Antibody variants against a Rhizophagus Crinkler domain

The starting design is an antibody Fv that sits mainly on loops of a Crinkler effector protein N-terminal domain-containing protein from Rhizophagus, with its heavy chain making most of the contacts.

Target: MRSVNINCLVLGMPFRNIISIKIKENETIGELKRRIKAEKDYFETAGASDLRLWRTNTRIGSSNAIPSFDLSDSNEILSYFQIKDIWKEDPPKSNLHIVVKIEG

Starting design: VH: EVQLVQSGAEVKKPGESLKISCKGSGYKFGLYNLGWVRQMPGKGLEWMGIIFLMSSETRYSPSFQGQVTISADKSITTAYLQWSSLKASDTAMYYCARLGLEYYVVSYDLWGQGTLVTVSS VL: DIVMTQTPLSSPVTLGQPASISCRSSQSLLNDNGKNILSWLQQRPGQPPRLLIYEASKRASGVPDRFSGSGAGTDFTLKISRVEAEDVGVYYCMQTFDESYTFGGGTKVEIK

All structures and mutational effects here are computed, not measured. H: and L: mark the binder's heavy and light chains, target residues have no prefix, and numbering is sequential along each chain.

In CDR-H2, H:F52 lies against M13, P14 and I66, H:M54 nestles among V10, M13, Y42 and I102, and H:E57 hydrogen-bonds to N17. CDR-H1 reaches G12 and the target's C-terminal end, while the light chain holds T58, N64 and S68.

The first candidate is H:E57→T/L:I37→T, and the prediction is a loss of affinity. H:E57 bonds to N17 and L:I37 grazes S68, whereas the variant cannot be placed reliably. Threonine may be too short to reach N17, but the two mutations cannot be separated.

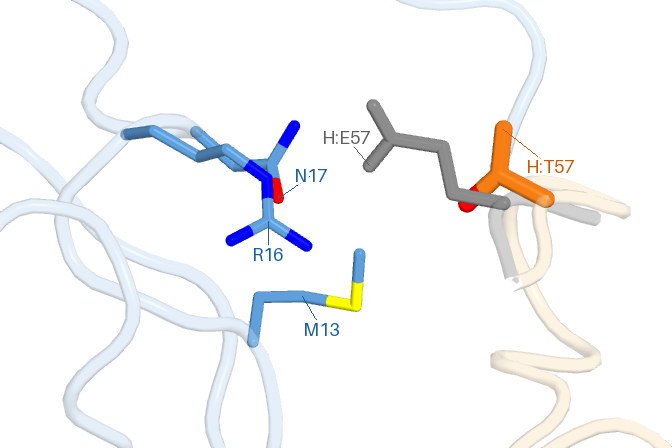
H:E57→T near M13, R16 and N17, with the old side chain gray, the new one orange and the target blue. Throughout, dashed lines are the polar contacts of just the one model drawn; only those that persist from model to model count as bonds in the text.

The binder bearing H:E57→L/H:Y104→F is predicted to stick far worse than the running best, still the starting design. Again no dependable pose emerges. H:Y104 only skims S68 beforehand, so suspicion falls on losing the polar partner of N17, though neither mutation is tested alone.

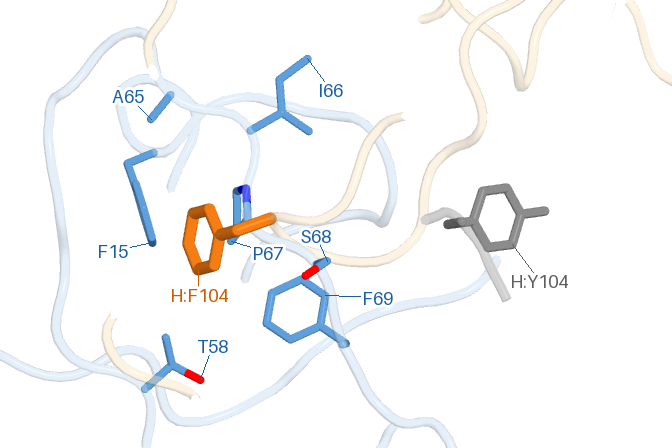
H:Y104→F near P67, S68 and F69, with the variant laid onto the earlier design's pose.

The H:Y103→F variant's affinity is estimated to be lower than that of the running best. This CDR-H3 tyrosine just brushes F69, and phenylalanine makes no lasting contact. So faint a contact does not explain why the hydroxyl should matter.

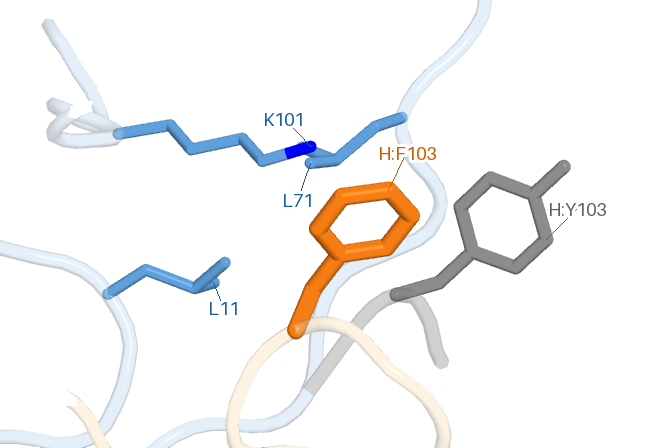
H:Y103→F with L11, L71 and K101.

For H:M54→L, the prediction is a gain of affinity. Leucine keeps methionine's neighbours, V10, M13, Y42 and I102, and H:L101 now meets G12. A branched, less flexible side chain probably fills this hydrophobic patch at a smaller entropic cost. The mutation is carried forward.

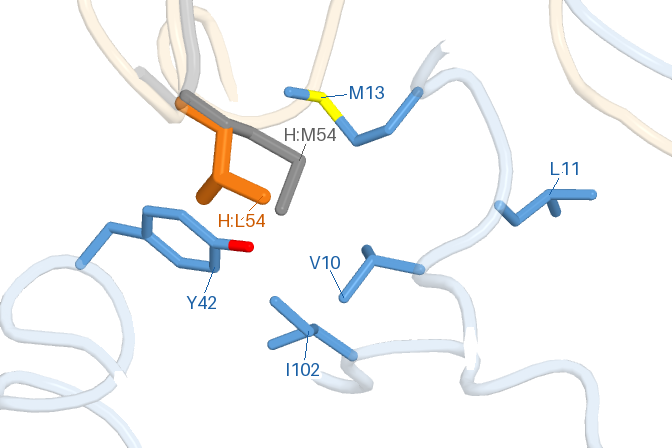
H:M54→L among V10, M13, Y42 and I102.

The binder bearing H:G30→R is expected to stick better than the running best. Glycine offers no steady contact, while arginine lies along E44, forms a salt bridge with it and hydrogen-bonds to the Y42 backbone. Its reach and charge appear to suit this acidic spot. Elsewhere, H:K28 bonds to the E103 backbone and L:K35 pairs with D70. This becomes the running best.

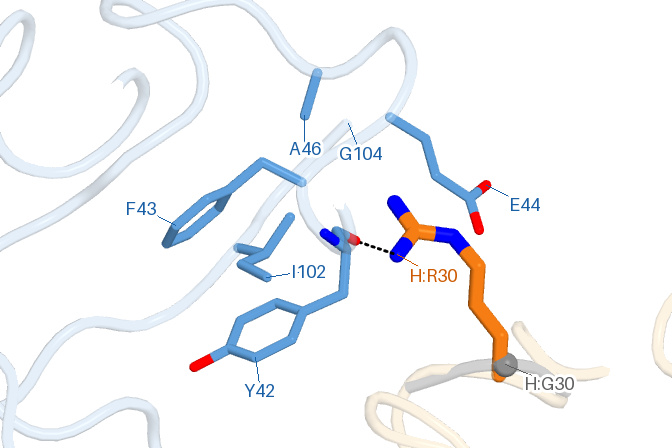
H:G30→R beside Y42, F43 and E44.

The H:R30→Y variant's affinity is estimated to fall below that of the running best. Tyrosine gives up the E44 salt bridge and Y42 bond for a glancing touch on T45, and H:K28 moves its backbone bond from E103 to G104. Bulk seems no substitute for the guanidinium group.

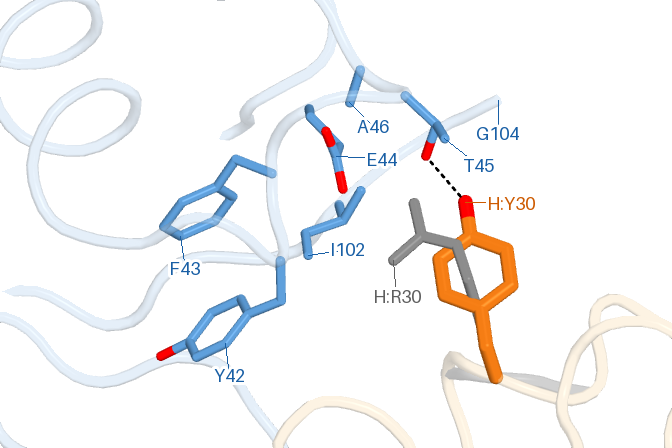
H:R30→Y beside Y42, E44 and T45.

With H:R30→S/L:D32→W, the predicted outcome is a loss of affinity. Serine loses hold of Y42 and E44, while tryptophan trades a salt bridge to the target's R59 for packing against F15, T58 and P67. Either broken charge pair could account for the loss.

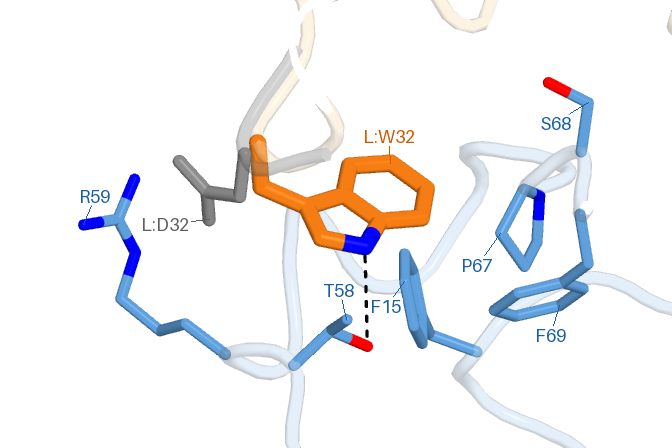
L:D32→W with the target's F15, T58, R59 and P67.

The binder bearing H:L54→W is modelled as sticking far worse than the running best. Leucine fits among V10, M13, Y42 and I102, but with tryptophan the complex has no convincing arrangement. The indole is probably too large for a site that accepts methionine and leucine.

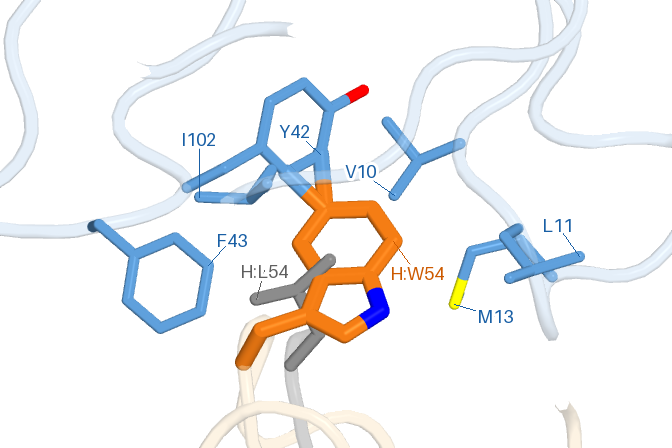
H:L54→W among V10, M13, Y42 and I102.

The L:F97→Y variant's estimated affinity is close to that of the running best. Phenylalanine scarcely reaches A65 and tyrosine has no steady partner, as might be expected at the periphery. H:R59 also ceases to crowd the like-charged R16, without evident benefit. Phenylalanine stays.

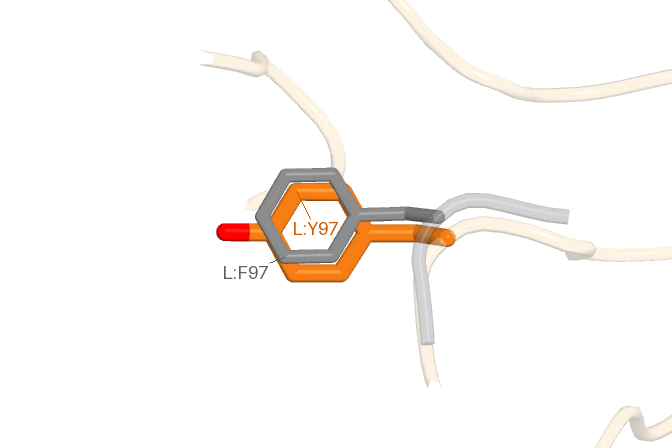
L:F97→Y, with no target residue near enough to draw.

For H:L101→E/H:V106→P, the prediction is essentially no change in affinity. Glutamate abandons leucine's contacts with L11 and G12, proline rests on S68 as valine does, and H:Y104 leaves F69 and D70. Either these contacts contribute little or the mutations offset each other. Neither is kept.

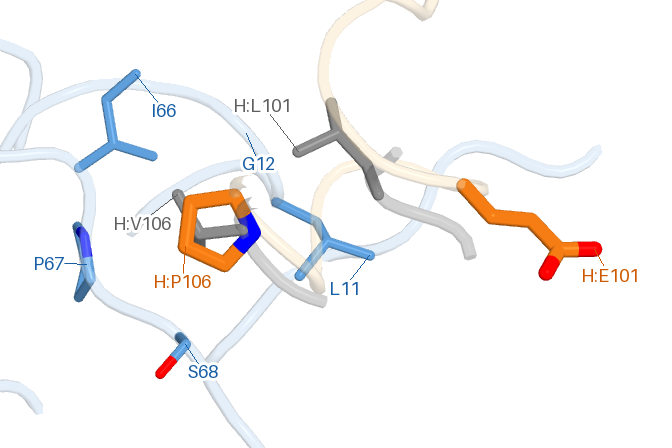
H:L101→E/H:V106→P near L11, G12 and S68.

The binder bearing H:Y104→V is predicted to stick about as well as the running best. Tyrosine spreads across F69, D70 and L71, while valine touches only F69, suggesting that the wider packing adds little in this background. Tyrosine is retained.

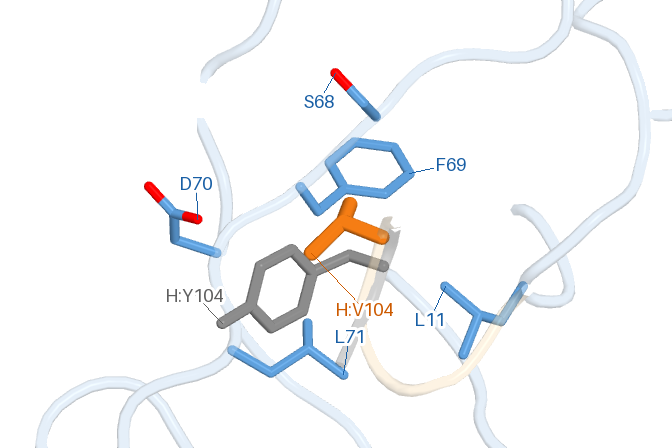
H:Y104→V beside F69, D70 and L71.

The H:E102→L/H:Y103→D variant's affinity is estimated to be higher than that of the running best. Neither side chain at H:102 holds the target, and H:103 only grazes F69 before and after. The effect looks indirect, perhaps through CDR-H3 conformation: H:Y104 gains a backbone-to-backbone hydrogen bond with F69, although H:V106 leaves S68 and L:E99 loses its bond to N64. Neither mutation can claim the gain alone, and both go forward.

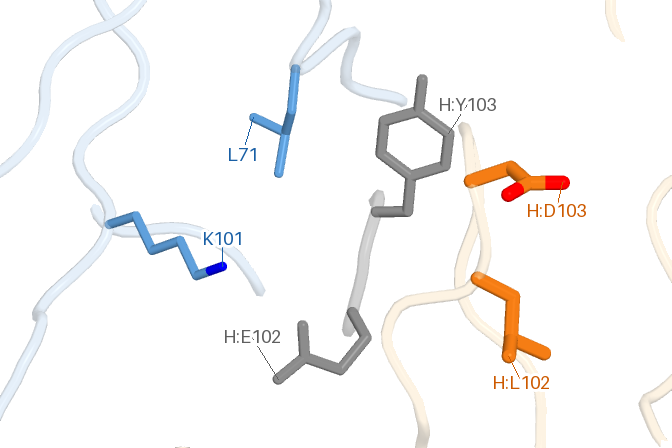
H:E102→L/H:Y103→D with L71 and K101.

For H:Y104→L, the predicted outcome is a large loss of affinity. Leucine preserves both the backbone bond and the packing with F69, and even adds D70 and L71. L:D32 does lose its salt bridge to the target's R59, but the local contacts do not explain such a drop.

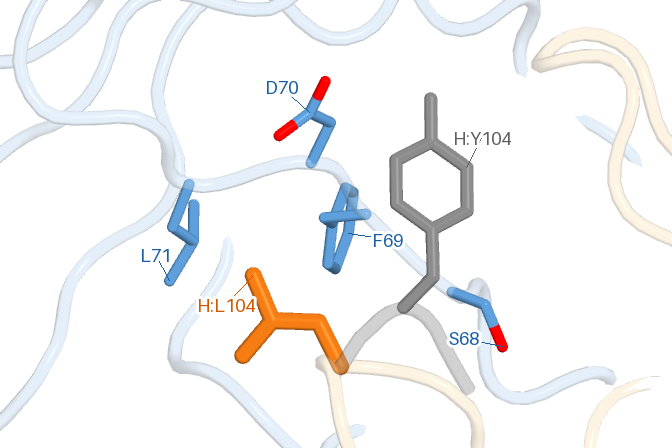
H:Y104→L beside F69, D70 and L71.

The binder bearing L:E99→R is expected to stick far worse than the running best. Arginine still leans on N64 but lacks glutamate's hydrogen bond to S62. This loop plausibly prefers an acceptor here to a longer, positively charged donor.

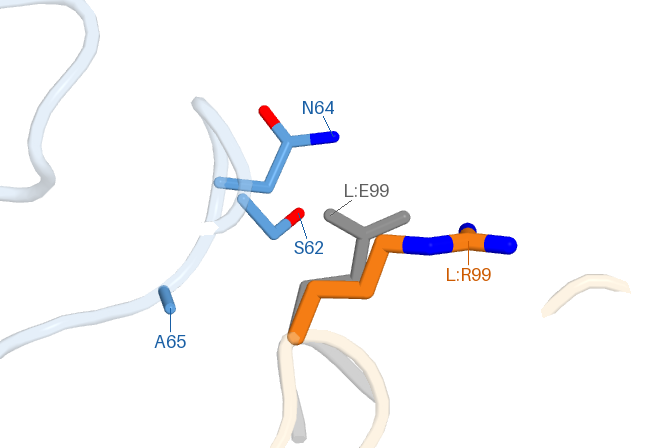
L:E99→R near S62, N64 and A65.

The H:Y104→N variant's estimated affinity is lower than that of the running best. Asparagine touches L71, and both the packing and the backbone bond with F69 disappear. A small polar side chain may hold the loop against F69 less well.

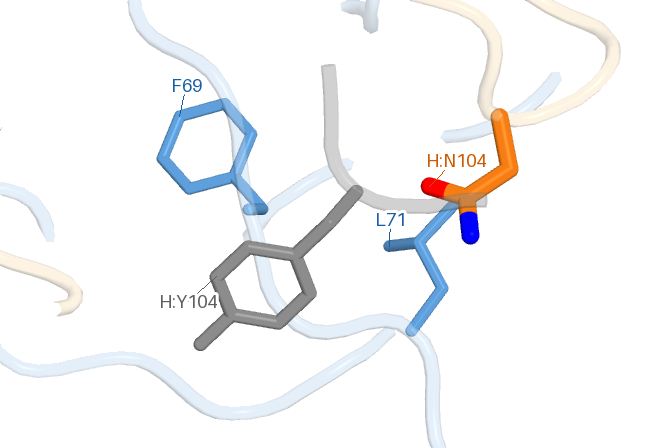
H:Y104→N near F69 and L71, with the old binder laid onto the new pose.

With H:S55→L/H:Y104→F, the prediction is a large loss of affinity. Leucine extends serine's Y42 contact to M13 and N17, while phenylalanine leaves F69, backbone bond included, for L71. H:R59 also loses its packing against N64, and L:E99 its bond to S62. Crowding at H:55 or the missing hydroxyl at H:104 could be responsible.

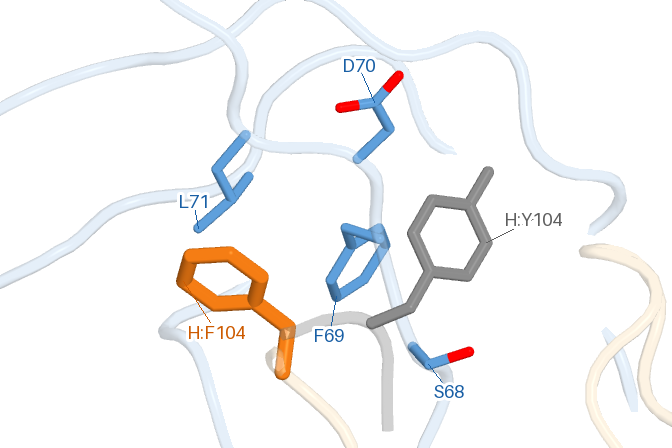
H:Y104→F beside S68, F69, D70 and L71.

The binder bearing H:K28→Y is predicted to stick far worse than the running best. Both residues lie against G104 and hydrogen-bond to its backbone, so the contacts leave this unexplained. Since G104 ends the modelled chain, lysine's charge may suit the terminal carboxylate.

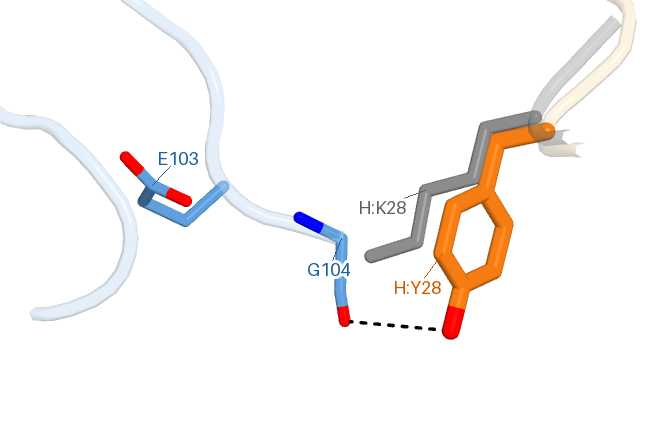
H:K28→Y next to E103 and G104.

The H:D103→N variant's affinity is estimated to be close to that of the running best. A faint contact with F69 becomes one with L71, and the pose shifts: H:N33 loses its bond to G12, H:F52 leaves I66 and H:L54 leaves V10. New packing around G12 and M13 may compensate. Aspartate stays.

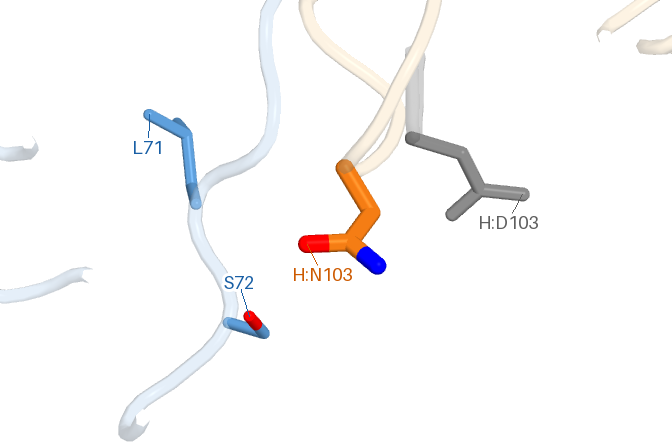
H:D103→N near L71 and S72.

The overall best carries H:G30→R/H:M54→L/H:E102→L/H:Y103→D. It is predicted to bind far better than the start, with a confidently modelled interface.

Final design: VH: EVQLVQSGAEVKKPGESLKISCKGSGYKFRLYNLGWVRQMPGKGLEWMGIIFLLSSETRYSPSFQGQVTISADKSITTAYLQWSSLKASDTAMYYCARLGLLDYVVSYDLWGQGTLVTVSS VL: DIVMTQTPLSSPVTLGQPASISCRSSQSLLNDNGKNILSWLQQRPGQPPRLLIYEASKRASGVPDRFSGSGAGTDFTLKISRVEAEDVGVYYCMQTFDESYTFGGGTKVEIK

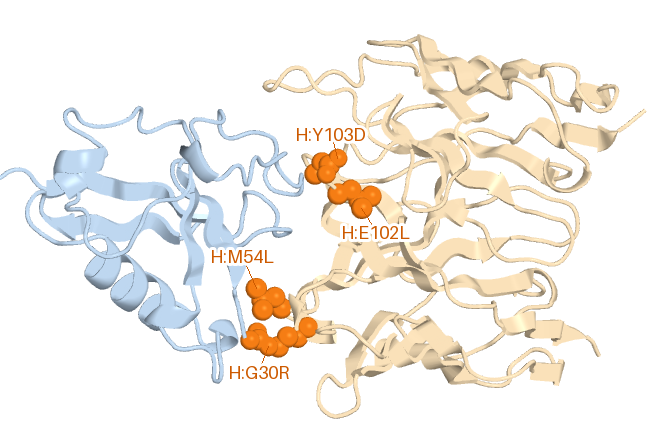
The whole final complex, with the target pale blue, the binder pale orange and side chains that differ from the start as orange spheres.

Against this target, the predictions favor a hydrophobic centre ringed by polar partners. H:F52 covers M13, P14 and I66, and H:54 does best with a medium-sized aliphatic residue, leucine, among V10, M13, Y42 and I102. They favor arginine at H:30 facing E44, lysine at H:28 by the C-terminus and glutamate at L:99 by S62. Acidic residues at H:57, facing R16 and N17, and at L:32, facing the target's R59, also look useful, though only paired mutations support them. In the final CDR-H3, tyrosine is preferred at H:104, its backbone bonded to F69. The predictions argue against tryptophan at H:54, against removing or reversing those surrounding charges, and against treating extra packing as a gain in itself.